# Editing a nanobody against a Halomarina UPF0058 family protein

Target, a UPF0058 family protein from Halomarina: MRKRELVHVHALLARIRWYADDRGDLPADALDEYDALGVAPTAVYRSKQAHEEAVITLTESLASAVEDTEPTDERSPSHDDQAASAQGD

Starting nanobody, numbered sequentially along its chain: EVQLVESGGGLVQPGGSLRLSCAASGRTSSIDYMGWFRQAPGKGRELVASILLIIDGTYYPDSVEGRFTISRDNAKRMVYLQMNSLRAEDTAVYYCAAATLSSDDDEYDYWGQGTQVTVSS

All structures and binding changes described here were computed, and none was checked by measurement.

## Asp104Asn

The nanobody edit Asp104Asn, in CDR3, was predicted to weaken binding, so the starting design remained the baseline. Asp104 had formed a salt bridge with target Lys48 and a hydrogen bond to the backbone of target Lys3. The variant could not be placed reliably on the target. Asparagine keeps aspartate's size but lacks its charge, which suggests that this basic patch favors an anion.

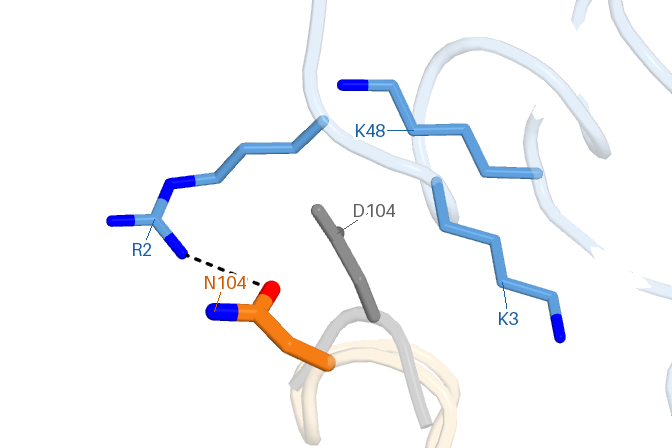
Asp104Asn near target Arg2, Lys3 and Lys48, with the old side chain gray, the new one orange and target residues blue. Here and below, any dashes link polar atoms that lie close in one sampled model; the description keeps to bonds found in a majority of the models.

## Ser30Asp and Asp32Met

Pairing Ser30Asp with Asp32Met in CDR1 lowered predicted affinity, and neither edit was kept. Ser30 had only grazed target Arg4, whereas Asp32 had made a salt bridge with it and a hydrogen bond to target His8. The variant in effect moved the negative charge along the loop. Its binding geometry was uncertain, and the two effects could not be separated.

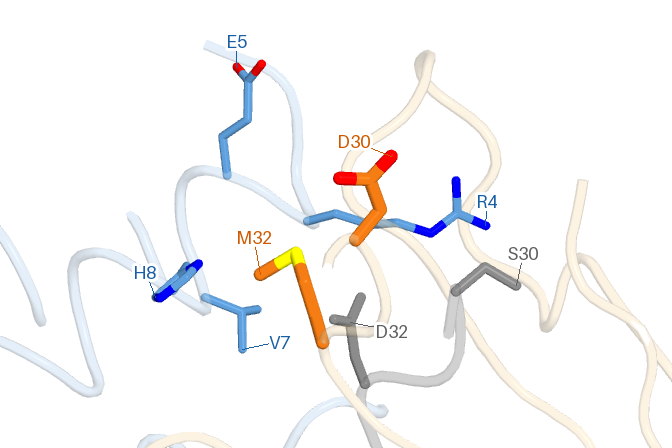
Ser30Asp and Asp32Met with target Arg4, Glu5, Val7 and His8.

## Asp105Gln

With Asp105Gln in CDR3, the nanobody was predicted to bind more tightly, and this variant became the baseline. Asp105 had made only glancing contact with target Lys3. Gln105 formed a backbone hydrogen bond with that lysine, and the neighboring Asp104 now also rested against it. Removing a charge beside a lysine may have helped by letting this acidic loop settle closer.

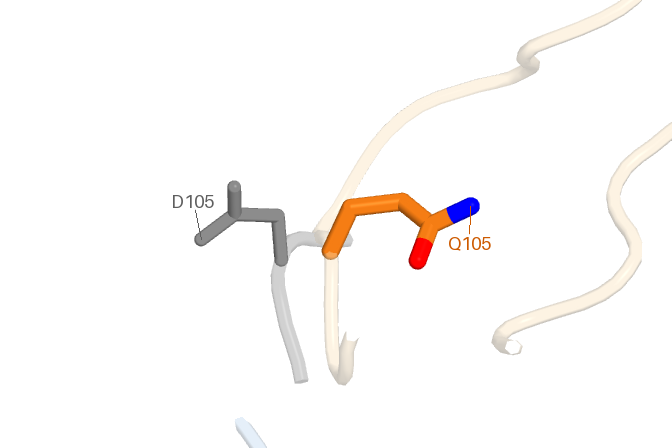
Asp105Gln, with no target residue near enough to be drawn.

## Gly57Asp and Tyr59Asp

The CDR2 edits Gly57Asp and Tyr59Asp left predicted affinity essentially unchanged and were not retained. Both positions had lain at the fringe of target Thr42, and both aspartates came into closer contact with it. Neither gained a salt bridge, so the added contact may only have offset the cost of shielding charges from water.

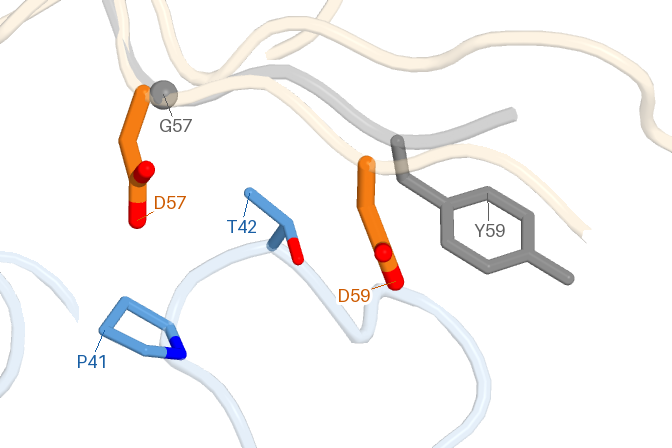
Gly57Asp and Tyr59Asp beside target Pro41 and Thr42.

## Ile55Leu and Ser102Glu

The calculation favored Ile55Leu in CDR2 combined with Ser102Glu in CDR3, and both entered the baseline. Ile55 had lain against Ala11 on the target's helix. Leu55 kept that contact, reached target Arg15 and made a backbone hydrogen bond with it. Leucine branches farther from the main chain, which may suit this surface.

Glu102 preserved serine's backbone hydrogen bond with target Arg2 and added negative charge nearby, though no salt bridge. Elsewhere, the nanobody's Ser30 gained a backbone hydrogen bond with target Arg4, while its Leu52 lost contact with target Thr42. Neither edit could be credited alone.

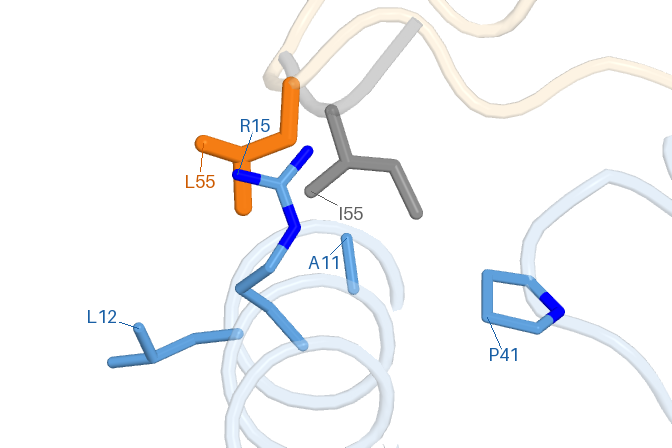
Ile55Leu among target Ala11, Leu12, Arg15 and Pro41.

## Ser30Tyr, Thr58Ser and Leu101Pro

A variant carrying Ser30Tyr, Thr58Ser and Leu101Pro was predicted to bind much more weakly and was discarded. Ser30 had shared a backbone hydrogen bond with target Arg4, Thr58 had merely skirted target Thr42, and Leu101 had nestled against target Lys3, Arg4 and Val7. No dependable complex emerged. Proline shortens the side chain and constrains the backbone, making it a plausible but unproven cause.

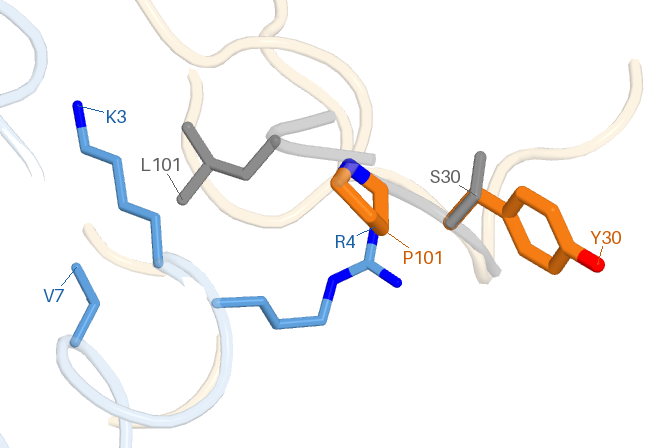
Leu101Pro and Ser30Tyr overlaid on the baseline pose, with target Lys3, Arg4 and Val7.

## Tyr33Phe, Glu102Ser and Gln105Asp

Predicted affinity fell sharply with Tyr33Phe, Glu102Ser and Gln105Asp, and the baseline stood. Tyr33 in CDR1 had contacted target Val7, Thr42 and Val44 and hydrogen-bonded to the backbone of target Pro41. Phenylalanine keeps the ring without its hydroxyl. The other edits restored starting residues at positions that made backbone hydrogen bonds with target Arg2 and Lys3. With the variant's placement unresolved, the loss could not be pinned on the hydroxyl.

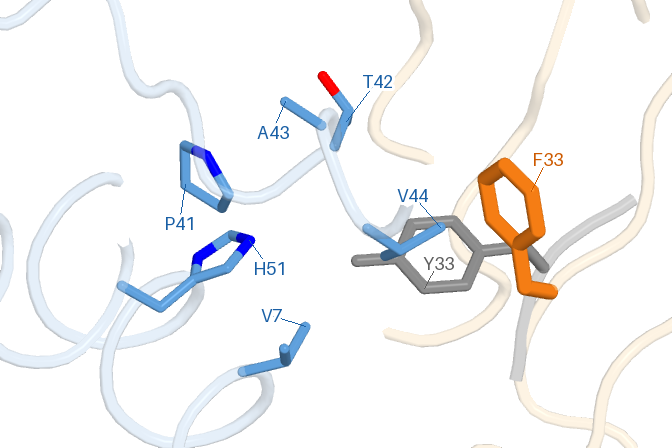
Tyr33Phe with target Val7, Pro41, Thr42, Val44 and nearby residues.

## Leu55Gly and Glu102Ser

Leu55Gly together with Glu102Ser was strongly disfavored by the calculation and was dropped. Leu55 had covered target Ala11 and Arg15, and Glu102 had made a backbone hydrogen bond with target Arg2. The new contacts could not be established. Because serine had earlier supported that same bond, the likelier cause was glycine, which removes a nonpolar side chain and loosens CDR2.

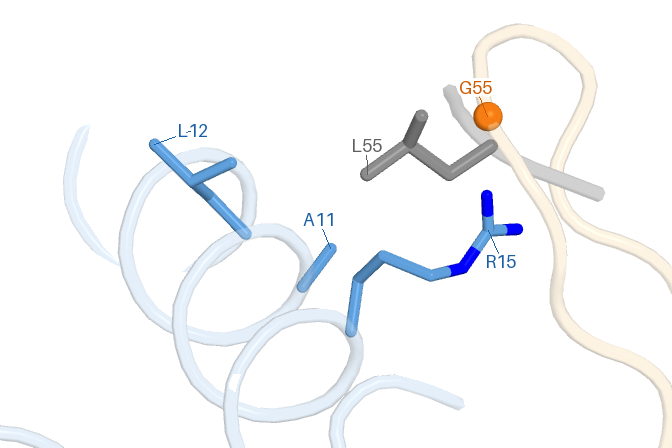
Leu55Gly superimposed on the baseline pose, near target Ala11, Leu12 and Arg15.

## Tyr33Leu and Glu107Tyr

Tyr33Leu and Glu107Tyr together made no appreciable difference to predicted binding, and the baseline was unchanged. Leu33 still met target Thr42 and Val44 but gave up tyrosine's contact with Val7 and its hydrogen bond to Pro41. Position 107 stayed peripheral to target Val44 and Tyr45.

The nanobody's Ala99 and Glu102 gained contacts with target Val44 and Arg4, respectively, while its Leu52 and Tyr59 lost contacts with target Pro41 and Thr42. These shifts apparently balanced, showing that the Tyr33 hydrogen bond was dispensable in this setting.

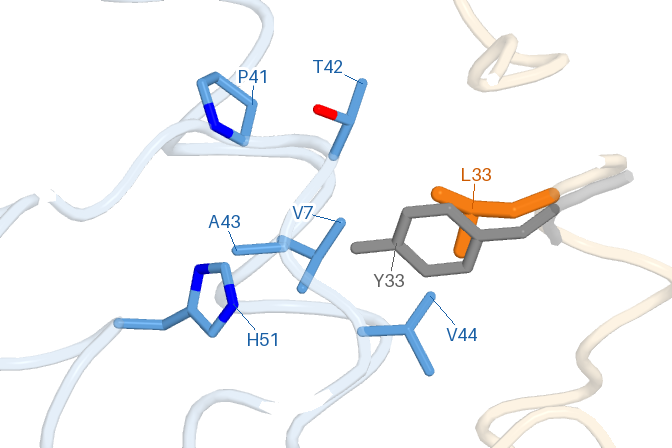
Tyr33Leu with target Val7, Pro41, Thr42, Val44 and their neighbors.

## Glu102Gln, Asp104Ala and Asp106Val

The CDR3 edits Glu102Gln, Asp104Ala and Asp106Val gave a far lower predicted affinity and were set aside. In the baseline, Asp104 formed salt bridges with target Arg2 and Lys48, Asp106 formed one with target Lys3, and Glu102 lay by target Arg2. The variant had no well-defined binding mode. Neutralizing all three probably removed the loop's attraction to this basic patch, in line with Asp104Asn.

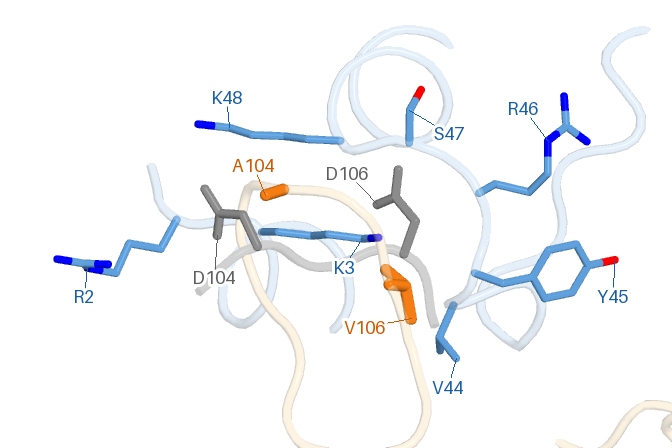
Asp104Ala and Asp106Val facing target Arg2, Lys3 and the stretch from Val44 to Lys48.

## Leu55Gly, Glu102Arg and Gln105Asp

Combining Leu55Gly, Glu102Arg and Gln105Asp was predicted to weaken binding greatly, so none was adopted. The replaced residues had made backbone hydrogen bonds with target Arg15, Arg2 and Lys3, respectively, and the variant's orientation was left in doubt. Glycine again stripped away leucine's nonpolar surface, while Arg102 may have been repelled by target Arg2. Their separate costs remained unknown.

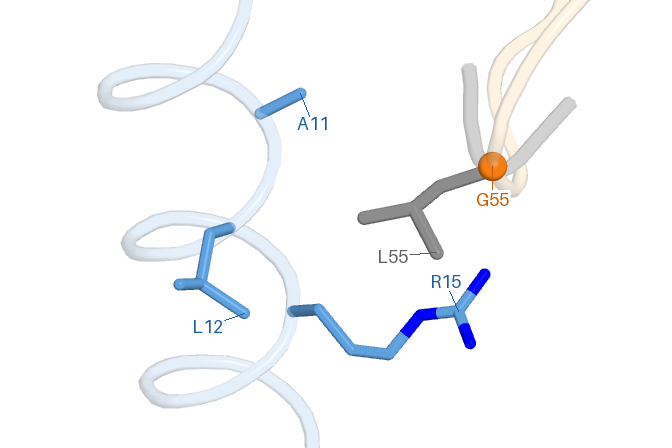
Leu55Gly laid onto the baseline pose, with target Ala11, Leu12 and Arg15.

## Asp32Met, Tyr33Val and Gly57Phe

The variant with Asp32Met, Tyr33Val and Gly57Phe was predicted to bind more tightly and became the baseline. Met32 exchanged the salt bridge to target Arg4 for close contact with Arg4, Val7 and His8. Val33 retained only target Val44 from tyrosine's partners. Where Gly57 had just brushed target Thr42, Phe57 spread over target Ala11, Ala14 and Arg15. The nanobody's Ala99 also reached target Val44, and its Tyr59 drew away from target Thr42.

Broader nonpolar coverage of the helix plausibly explained the gain, since small alanines leave room for a ring. Asp32Met had been disfavored alongside Ser30Asp, so its value may depend on the accompanying residues.

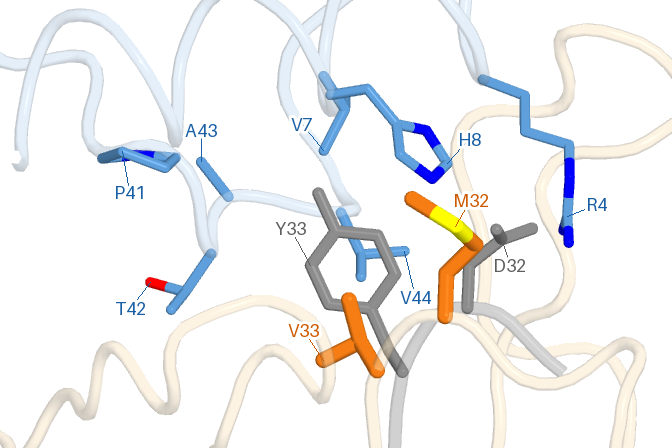
Asp32Met and Tyr33Val with target Arg4, Val7, His8 and Pro41 through Val44.

## Leu52Met and Tyr59Ser

Leu52Met and Tyr59Ser in CDR2 were disfavored by the calculation and were not carried forward. Leu52 had sat against target Val7, Pro41 and Thr42. Met52 kept Val7 and Pro41, lost Thr42 and added His8 and Ala11. Position 59 remained marginal to target Thr42. The contacts alone did not explain the lower predicted affinity.

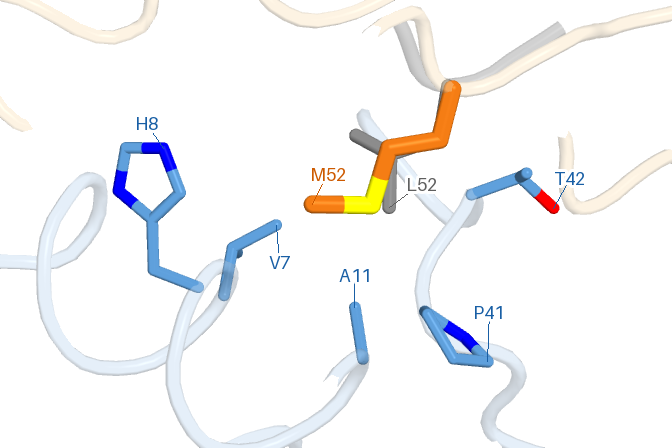
Leu52Met among target Val7, His8, Ala11, Pro41 and Thr42.

## Tyr59Gly and Asp106Ser

With Tyr59Gly and Asp106Ser, predicted affinity was lower, and the baseline held. Gly59 lost tyrosine's faint contact with target Thr42. Ser106 replaced the salt bridge to target Lys3 with a hydrogen bond, stayed against target Tyr45 and traded contact with Ser47 for a hydrogen bond to the Arg46 backbone. Neutral bonds may have been a poor substitute for the ion pair, although glycine could also have destabilized CDR2.

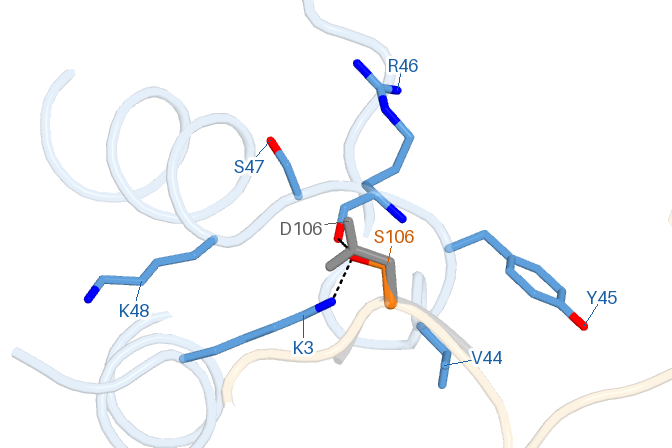
Asp106Ser with target Lys3 and Val44 through Lys48.

## Met32Tyr and Phe57Met

Met32Tyr paired with Phe57Met was predicted to bind far more weakly, and both were rejected. Met32 had fitted along target Arg4, Val7 and His8, and Phe57 across target Ala11, Ala14 and Arg15. The variant yielded no trustworthy arrangement. A rigid ring may crowd the first site, or a flexible chain may cover the second poorly.

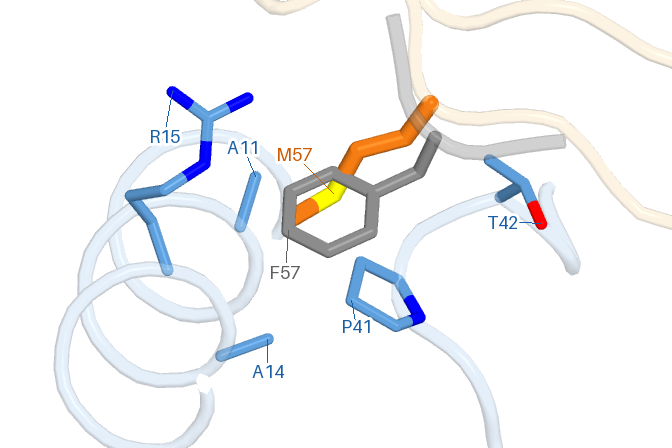
Phe57Met near target Ala11, Ala14, Arg15, Pro41 and Thr42.

## Leu52Pro and Phe57Trp

The calculation heavily disfavored Leu52Pro with Phe57Trp, leaving the baseline in place. Leu52 had linked target Val7 with the Pro41–Thr42 loop, beside the helical patch covered by Phe57. How the variant would sit was unclear. Proline may have distorted CDR2, or tryptophan may have been too bulky.

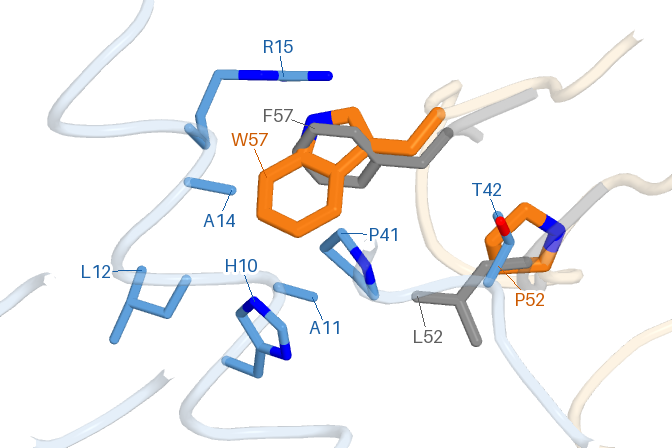
Leu52Pro and Phe57Trp overlaid on the baseline pose, with target Ala11, Ala14, Arg15, Pro41, Thr42 and nearby residues.

## The resulting design

The best design carried Asp32Met, Tyr33Val, Ile55Leu, Gly57Phe, Ser102Glu and Asp105Gln. It was predicted to bind much more tightly than the starting nanobody, through a confidently modelled interface.

Its sequence: EVQLVESGGGLVQPGGSLRLSCAASGRTSSIMVMGWFRQAPGKGRELVASILLILDFTYYPDSVEGRFTISRDNAKRMVYLQMNSLRAEDTAVYYCAAATLESDQDEYDYWGQGTQVTVSS

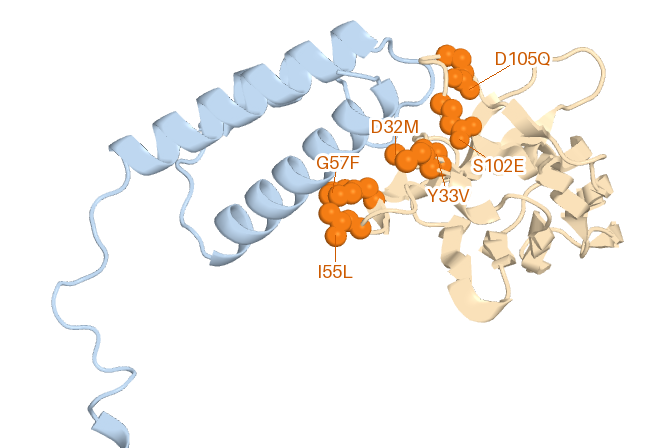
The final complex, with the target pale blue, the nanobody pale orange and side chains differing from the start as orange spheres.

## What the target wants from a binder

The predictions favored nonpolar cover along the target's helix from Arg4 to Arg15, supplied by the nanobody's Met32, Leu52, Ile54, Leu55, Phe57 and Leu101. At target Val44 and Tyr45, the nanobody's small Val33 and Ala99 worked alongside aromatic Phe37 and Tyr108.

For the target's basic Arg2, Lys3 and Lys48, the predictions favored aspartates at nanobody positions 104 and 106. Glu102 and neutral Gln105 added backbone hydrogen bonds, and the preference for glutamine at 105 suggested that the placement of charge mattered more than its amount.

Neutralizing Asp104 was disfavored on its own. Variants that neutralized Asp106, put glycine at 55 or proline at 52 or 101, or replaced Tyr59 with serine or glycine or Phe57 with methionine or tryptophan were also predicted to bind more weakly. Those edits always came in combinations, so each is a caution rather than a firm rule.